Side-chain replacements in a nanobody against an SRPBCC family protein

The target was an SRPBCC family protein from a Candidatus Manganitrophaceae bacterium.

Target sequence: MNSHTRTVTIQAEWKKVYDFLANPANLPKWAICFCQDIKHDANDWIVTTPMGEMKIRYDTDAERGLIDFYYGPDSNPAFTRVVPNGPEGTKYIFTFFQGPEIPDEVFAEQIKGLKTELSVLKDLMEN

Starting nanobody, numbered sequentially along the chain: EVQLVESGGGLVQPGGSLRLSCAASGRLFSYLTVAWFRQAPGQEREFVAGIGINPSNTLYADSVRGRFTNSRDNSKNTLYLQMNSLRAEDTAVYYCAAVFRWGFKISTPAEEYKYWGQGTLVTVSS

Backbone model:
């Protein structure tokens, strides 16, 4: 199973970055390659992705800087951590996995998408 | 490997309709962003219509919006272009193109597309 981990260093206070990321309503503001829109439907969050609509579940722990995403019918994970990088900085760590049906070329494009999304996040948090 | 074969071109009068098909080989079609381009004599290839991985994600050139409908059938590995209200300026060789792309943007520059068919001629003439 292929995986990819990417990080971004953000010159913004850790709690500001965590609170932004932990709010599902903010997903389309930064995850622009994955999420065109998100809506709350009864007890579920529904994202519009390049592959269509799917459920997404957040599993968060603010004390530990945890924000784990589980998306789609198979609850595919993305494990992420928001950690302090000095008193005024943040490191965001994002790990996701190539699904068994995803061709290598598509996974490579998803990796490029994540790079763009983390750059958008950095710009949002620092301005 | 992805191979693309267009069909359905021909001669039609102004105001008429044609339906183009693009058959793709292989099992990877459902992961591709796919598009139609056209090239008139003495001109560069121009974007006509594109569809993302999600069939509801579509983009049309302004010159064809409202007249052409692009669709895909992943179970048949086929891309379609329904062309209505045809005009003389629609005369061109029409090409099917594809590329692996993640995200919502449908690229319009021809150089962004990796796989190409050989084209089918559409002539709109009185």
């Amino acid at each position: 199973m292929n995986s990819h981990t990417r990080t971004v260093t953000i010159q913004a206070e850790w709690k500001k970055v965590y609170d932004f990321l932990a709010n599902p309503a903010n997903l389309p503001k930064w995850a622009i390659c994955f999420c065109q829109d998100i809506k709350h439907d009864a007890n579920d969050w529904i994202v519009t992705t390049p592959m269509g609509e799917m459920k997404i579940r957040y599993d968060t722990d603010a004390e530990r800087g945890l924000i784990d995403f589980y998306y789609g019918p198979d609850s595919n994970p993305a494990f992420t951590r928001v950690v302090p990088n000095g008193p005024e900085g943040t490191k965001y760590i994002f790990t996701f996995f190539q699904g068994p049906e995803i061709p290598d070329e598509v996974f490579a494009e998803q990796i490029k998408g994540l790079k763009t999304e983390l750059s958008v996040l950095k710009d949002l948090m620092e301005n | 490997e992805v191979q693309l074969v267009e069909s359905g071109g021909g001669l039609v009068q102004p105001g008429g309709s044609l339906r183009l098909s693009c058959a793709a080989s292989g099992r990877l079609f459902s992961y591709l962003t796919v598009a139609w381009f056209r090239q008139a004599p003495g001109q560069e290839r121009e974007f006509v219509a594109g569809i993302g991985i999600n069939p509801s994600n579509t983009l049309y050139a302004d010159s064809v919006r409202g007249r052409f409908t692009n669709s895909r059938d992943n179970s048949k590995n086929t891309l379609y272009l329904q062309m209505n209200s045809l005009r003389a300026e629609d005369t061109a060789v029409y090409y099917c193109a594809a590329v692996f792309r993640w995200g919502f943007k449908i690229s319009t520059p021809a150089e962004e597309y990796k796989y190409w068919g050989q084209g089918t001629l559409v002539t709109v003439s009185s």

Every structure and every judgment of binding here came from computation, not measurement.

The first round combined Ile53Phe and Phe104Asp in the binder. Ile53, in CDR2, had rested against target Met51, while Phe104, in CDR3, had lain across the target's Cys33 to Gln36 and Thr48 to Pro50. The variant was predicted to perform far worse than the starting design, which remained the incumbent. No reliable binding pose emerged. Placing a charge on a largely nonpolar surface was a plausible cause, though the bulkier residue 53 may have contributed.

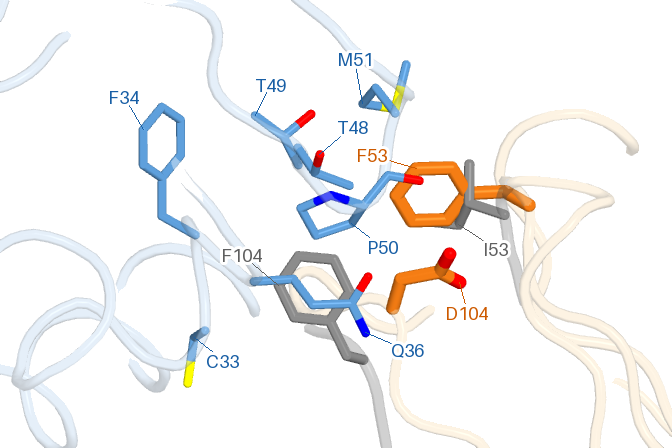
Phe104Asp and Ile53Phe laid onto the earlier pose near target Phe34, Pro50 and Met51, with old side chains gray, new ones orange and target residues blue. Dashes in these pictures mark polar contacts in a single prediction; the text follows the consensus of the predictions, so the two can differ.

In the second round the binder was modified through Tyr31Phe and Trp102Tyr. Tyr31, in CDR1, had hydrogen-bonded to the backbone of target Glu101 and touched Pro103 and Val106; Trp102, in CDR3, had met target Pro50, Met51, Glu109 and Gln110. Predicted affinity fell. Phe31 lacked the hydrogen bond but reached Met51, which Tyr102 no longer touched. Either the missing hydroxyl at 31 or the smaller ring at 102 could have been responsible.

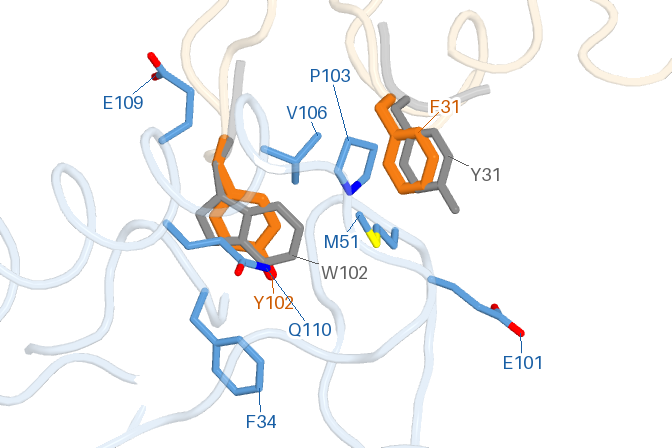
Trp102Tyr and Tyr31Phe, with target Met51, Glu101, Pro103, Val106, Glu109 and Gln110.

The third round evaluated Trp102Asn and Phe104His, replacing the binder aromatics that both leaned on target Pro50. The result was modelled as a far looser binder than the incumbent, and it could not be placed with confidence. Smaller, more polar side chains probably covered this surface less well.

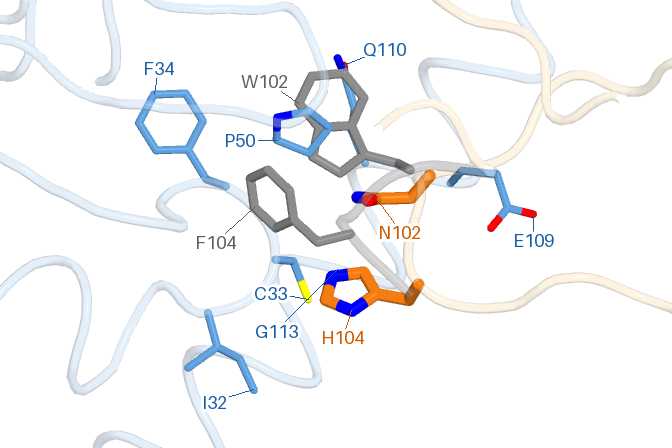
Trp102Asn and Phe104His, with target Cys33, Phe34, Pro50, Glu109 and Gln110.

The fourth round paired Trp102Gln with Gly103Ala. The binder's tryptophan had spanned the target's Pro50 loop and Glu109 helix, while its glycine had only grazed target Cys33 and Pro50. The prediction was that these replacements would render the binder far less potent. Its position was uncertain, so contacts offered no explanation, but losing the indole or restricting the CDR3 backbone could each have been costly.

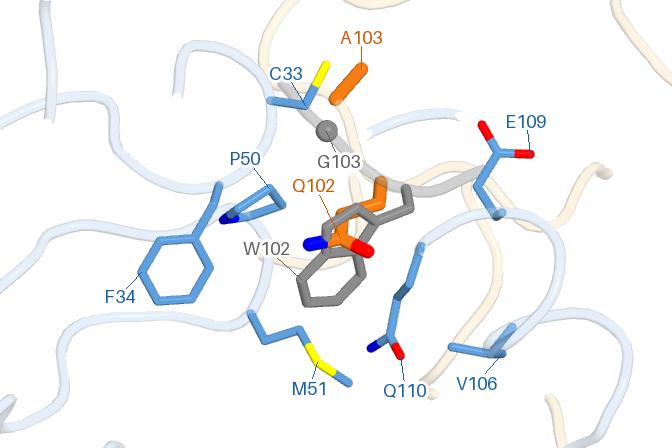
Trp102Gln and Gly103Ala, with target Cys33, Pro50, Met51, Glu109 and Gln110.

Asn54Ala and Phe104Tyr came in the fifth round. Binder Asn54, in CDR2, had made a backbone-to-backbone hydrogen bond with target Pro50, part of the patch beneath Phe104. Against the target, this variant was computed to perform far worse than the incumbent. It had no dependable pose. Alanine can make the same backbone bond, so it may instead have altered the loop's shape, or the tyrosine hydroxyl may have fitted poorly.

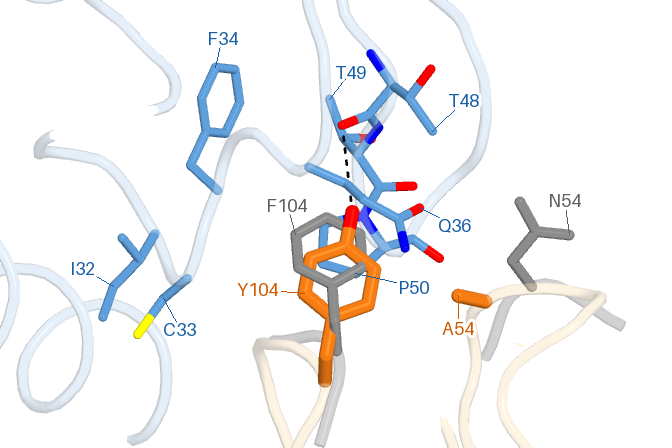
Phe104Tyr and Asn54Ala, with target Cys33, Phe34, Gln36 and Thr48 to Pro50.

The sixth round altered the binder through Ile53Asp and Phe100Trp. Ile53 had touched target Met51, and Phe100, in CDR3, had lain against Glu105 and Val106 of the target helix. Predicted affinity fell steeply, and no convincing complex was obtained. A carboxylate beside methionine and an oversized ring against the helix were both possible causes.

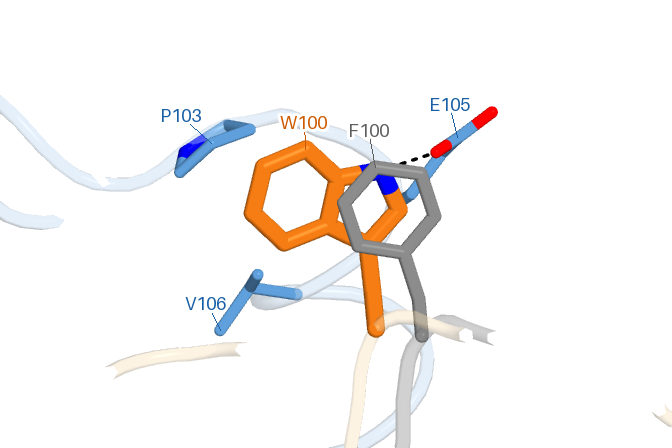
Phe100Trp, with target Pro103, Glu105 and Val106.

Under evaluation in the seventh round were Ser30Arg and Tyr31Phe, both in CDR1. Ser30 had made no lasting contact, whereas Tyr31 had bonded to the backbone of target Glu101 and touched Pro103 and Val106. The variant was predicted to be a tighter binder and became the incumbent, carrying both replacements forward. Arg30 formed a salt bridge with target Glu101, and Phe31 sat against Met51, Pro103 and Val106. The new charge pair was a likely source of the gain, although neither replacement was tested alone.

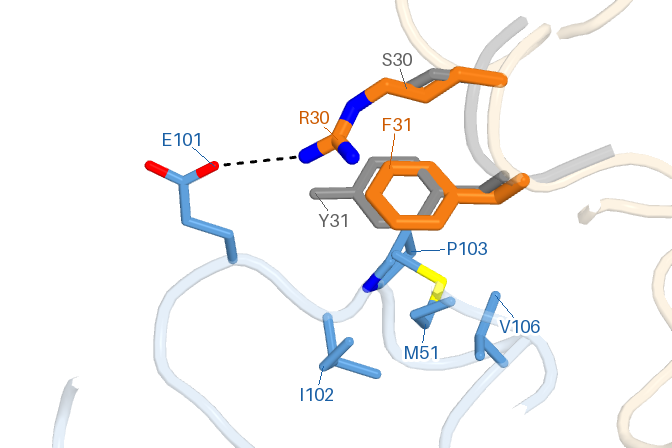
Tyr31Phe and Ser30Arg, with target Met51, Glu101, Pro103 and Val106.

The eighth round introduced Arg101Lys and Phe104Gln into CDR3. Binder Arg101 had formed a salt bridge with target Glu109, and Phe104 had covered target Cys33 to Gln36, Thr49 and Pro50. Together they were predicted to leave the binder far less potent than the incumbent. Lys101 scarcely reached Glu109, and Gln104 retained only Gln36. The loss of broad aromatic packing, the salt bridge or both probably accounted for the decline.

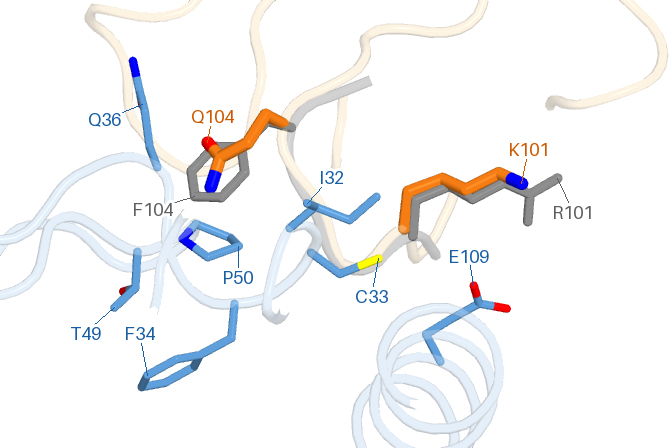
Phe104Gln and Arg101Lys, with target Cys33, Phe34, Gln36, Pro50 and Glu109.

In the ninth round, Arg30Leu and Phe100Tyr replaced the binder's partner for target Glu101 and its ring against target Glu105 and Val106. The variant performed far worse than the incumbent in the prediction. Leu30 found no steady partner, Tyr100 kept the same helix contacts, and binder Ile53 regained a contact with target Met51 that had faded in the incumbent. The lost salt bridge seemed the clearest liability, though a cost from the added hydroxyl could not be excluded.

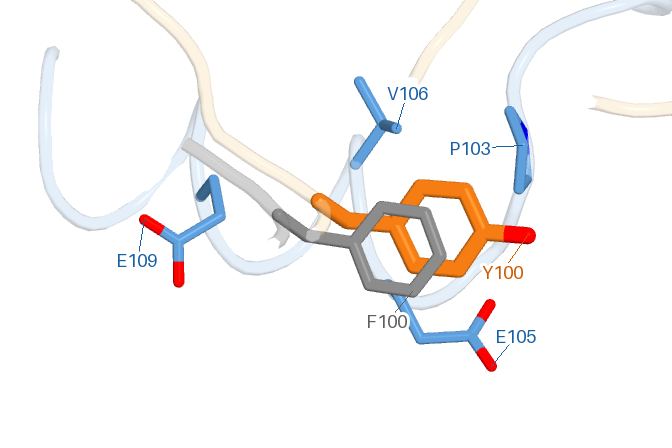
Phe100Tyr, with target Pro103, Glu105, Val106 and Glu109.

Leu28Gln and Gly103Tyr modified the binder in the tenth round. Leu28, in CDR1, had rested on target Pro103, and binder Gly103 had brushed target Cys33 and Pro50. Computed affinity dropped. Gln28 still met the proline, and Tyr103 settled against Cys33, which binder Trp102 ceased to touch. Binder Phe31 exchanged target Met51 and Val106 for Glu101, and Phe104 picked up Thr48. The new ring may have unsettled its neighbours, or glutamine may have suited proline less well than leucine had.

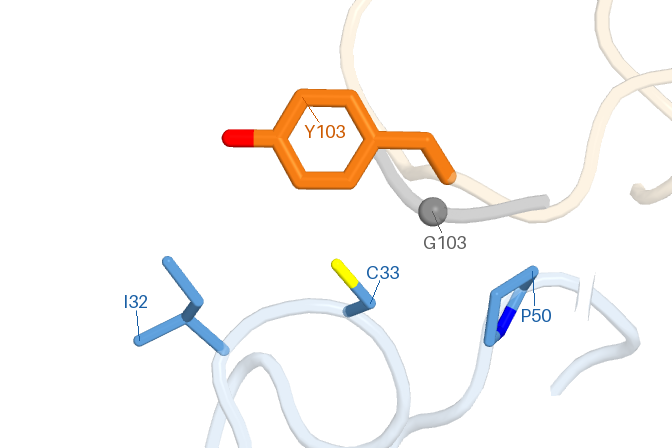
Gly103Tyr, with target Ile32, Cys33 and Pro50.

The eleventh round examined Phe31Tyr and Trp102Met. Binder Phe31 had touched target Met51, Pro103 and Val106, and Trp102 had reached target Cys33, Pro50, Met51, Glu109 and Gln110. The resulting binder was expected to be far looser than the incumbent. Its placement was unresolved. Methionine is nonpolar but lacks the broad, rigid face of an indole, so shape may have mattered at 102, although the effect of the restored tyrosine could not be separated.

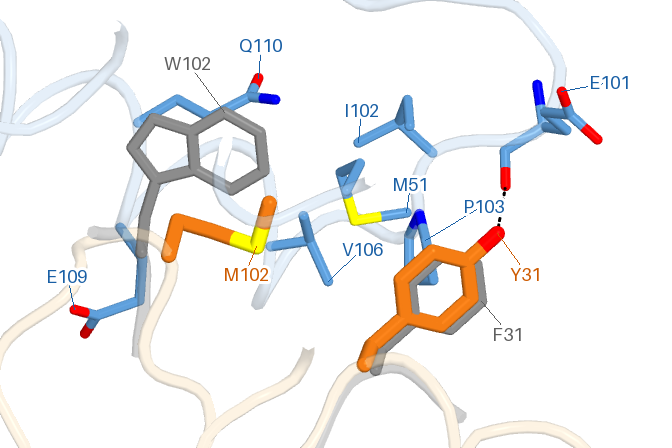
Trp102Met and Phe31Tyr, with target Met51, Pro103, Val106, Glu109 and Gln110.

The twelfth round joined Arg101Tyr to Phe104Gln, changing the binder residues that had paired with target Glu109 and covered the patch around target Phe34 and Pro50. The modelling suggested that this would make the binder far less potent. No trustworthy pose was found. Glutamine at 104 had now accompanied a large decline with two different residues at 101, which cast suspicion on the missing phenyl ring.

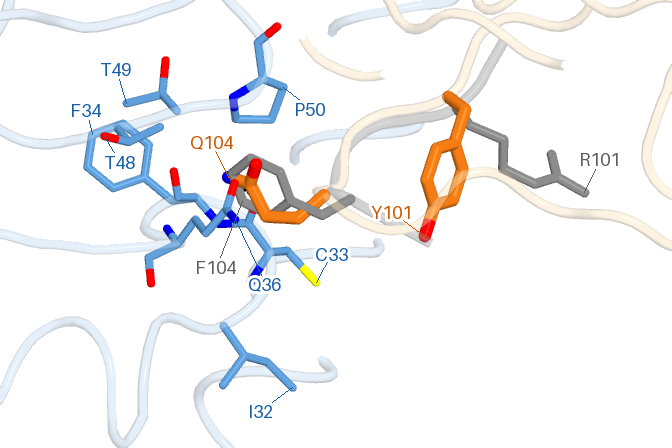
Phe104Gln and Arg101Tyr, with target Cys33, Phe34, Gln36 and Thr48 to Pro50.

The thirteenth round brought Ile53Met and Arg101Lys. In the incumbent, Ile53 had only skimmed target Pro50 and Met51, and Arg101 had held its salt bridge to target Glu109. This variant was predicted to perform better, and both replacements passed into the new incumbent. Met53 nestled against Pro50 and Met51, binder Phe31 gained contact with target Glu101, and Lys101 hardly met Glu109. The longer, flexible methionine plausibly fitted the loop more closely. The salt bridge appeared dispensable here, which pointed to Phe104Gln as the main liability in the eighth round.

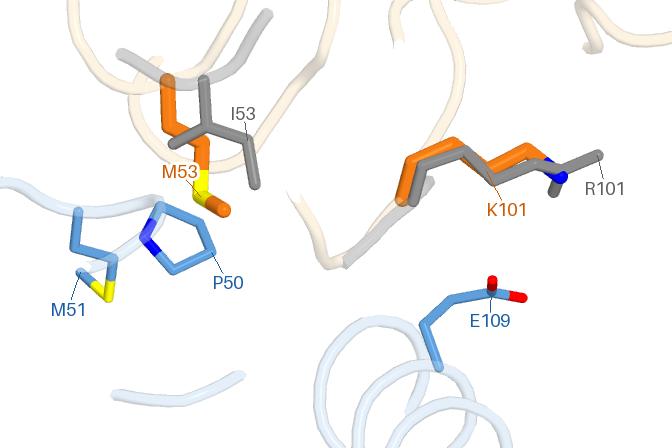
Ile53Met and Arg101Lys, with target Pro50, Met51 and Glu109.

In the fourteenth round the binder was changed through Phe100Trp and Phe104Leu. Phe100 had lain on target Glu105 and Val106, and Phe104 on target Cys33 to Gln36 and Thr48 to Pro50. Predicted affinity fell sharply. Trp100 added target Pro103, but Leu104 kept only Gln36 and Pro50. Binder Met53 also lost target Pro50, and Trp102 lost Cys33. Leucine apparently could not fill the ring's place, though tryptophan at 100, also present in the sixth round, may have carried its own cost.

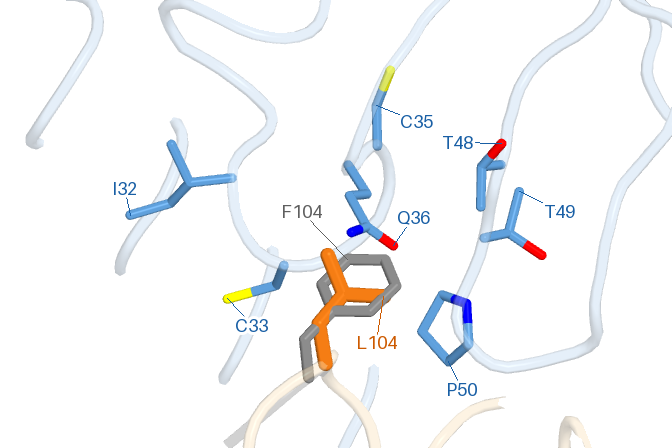
Phe104Leu, with target Cys33, Cys35, Gln36 and Thr48 to Pro50.

The fifteenth round assessed Arg30Gly and Phe31Tyr. Binder Arg30 had paired with target Glu101, and Phe31 had touched target Met51, Glu101 and Pro103. The result was computed to be a looser binder than the incumbent. Gly30 made no persistent contact, while Tyr31 recovered the hydrogen bond to the Glu101 backbone and lay against Met51, Pro103 and Val106. That bond seemingly did not make up for the salt bridge.

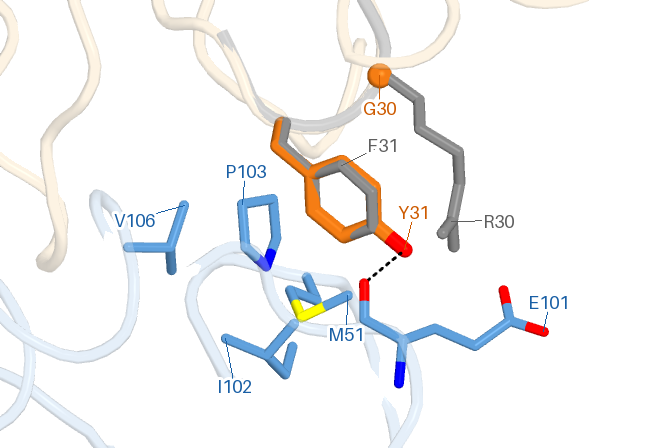
Phe31Tyr and Arg30Gly, with target Met51, Glu101, Pro103 and Val106.

The sixteenth round applied Arg30Tyr and Asn54Val to the binder residues that had bridged to target Glu101 and bonded to the backbone of target Pro50. These replacements were predicted to render the binder far less potent than the incumbent. Both new side chains lay against target Met51, and both polar links were gone. Extra packing on that methionine was probably a poor exchange for them.

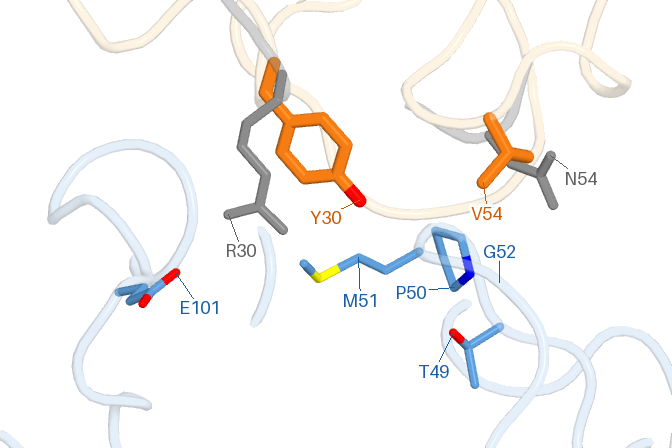
Asn54Val and Arg30Tyr, with target Pro50, Met51 and Glu101.

The seventeenth round combined Met53Leu and Trp102Ser. Both binder residues had touched target Pro50 and Met51, and the tryptophan had also reached Cys33, Glu109 and Gln110. Against the target, the variant was modelled as performing far worse than the incumbent. Leu53 kept only Met51, and binder Phe31 lost target Glu101. Ser102 engaged only target Glu109, through packing and hydrogen bonds involving the backbone. These bonds probably could not replace the surface that the indole had covered.

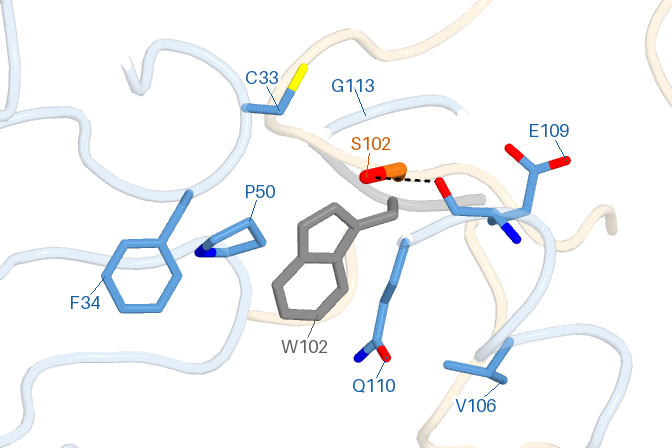
Trp102Ser, with target Cys33, Pro50, Glu109 and Gln110.

The best design overall was the incumbent from the thirteenth round. It carried Ser30Arg, Tyr31Phe, Ile53Met and Arg101Lys, and it was predicted to bind far better than the starting nanobody.

Final sequence: EVQLVESGGGLVQPGGSLRLSCAASGRLFRFLTVAWFRQAPGQEREFVAGIGMNPSNTLYADSVRGRFTNSRDNSKNTLYLQMNSLRAEDTAVYYCAAVFKWGFKISTPAEEYKYWGQGTLVTVSS

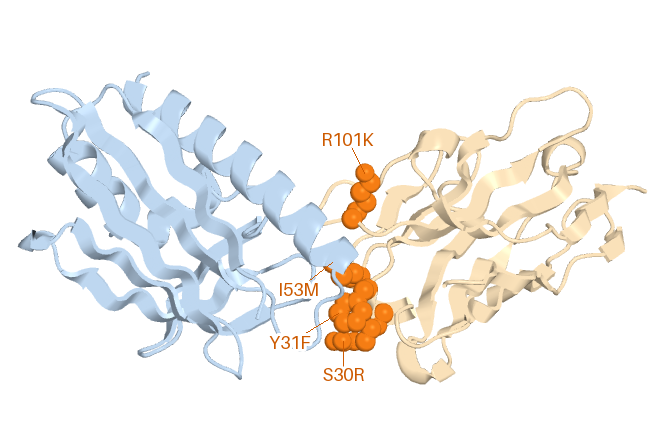
The whole final complex, with the target pale blue, the binder pale orange and the side chains that differ from the start as orange spheres.

Against this target, the predictions favored a binder built around large aromatic side chains in CDR3. Phe104 covered the target's Cys33 to Gln36 and Thr48 to Pro50, Trp102 linked those segments to the helix at Glu109 and Gln110, and Phe100 lay on that helix at Glu105 and Val106. Around this core they favored arginine at binder position 30 to pair with target Glu101, phenylalanine at 31 and methionine at 53 to pack near target Met51, and retention of Leu28 against target Pro103 and of Asn54 with its backbone bond to target Pro50. Binder position 101 accepted lysine without a salt bridge.

The predictions disfavored every variant that made binder residue 102 smaller, replaced phenylalanine at 100 or 104, enlarged Gly103, or removed Arg30 or Asn54, even when the substitute was chemically similar or made fresh contacts. Because replacements always came in pairs, these preferences remained inferences, best supported for Trp102, Phe104 and Arg30, where several different substitutes pointed the same way.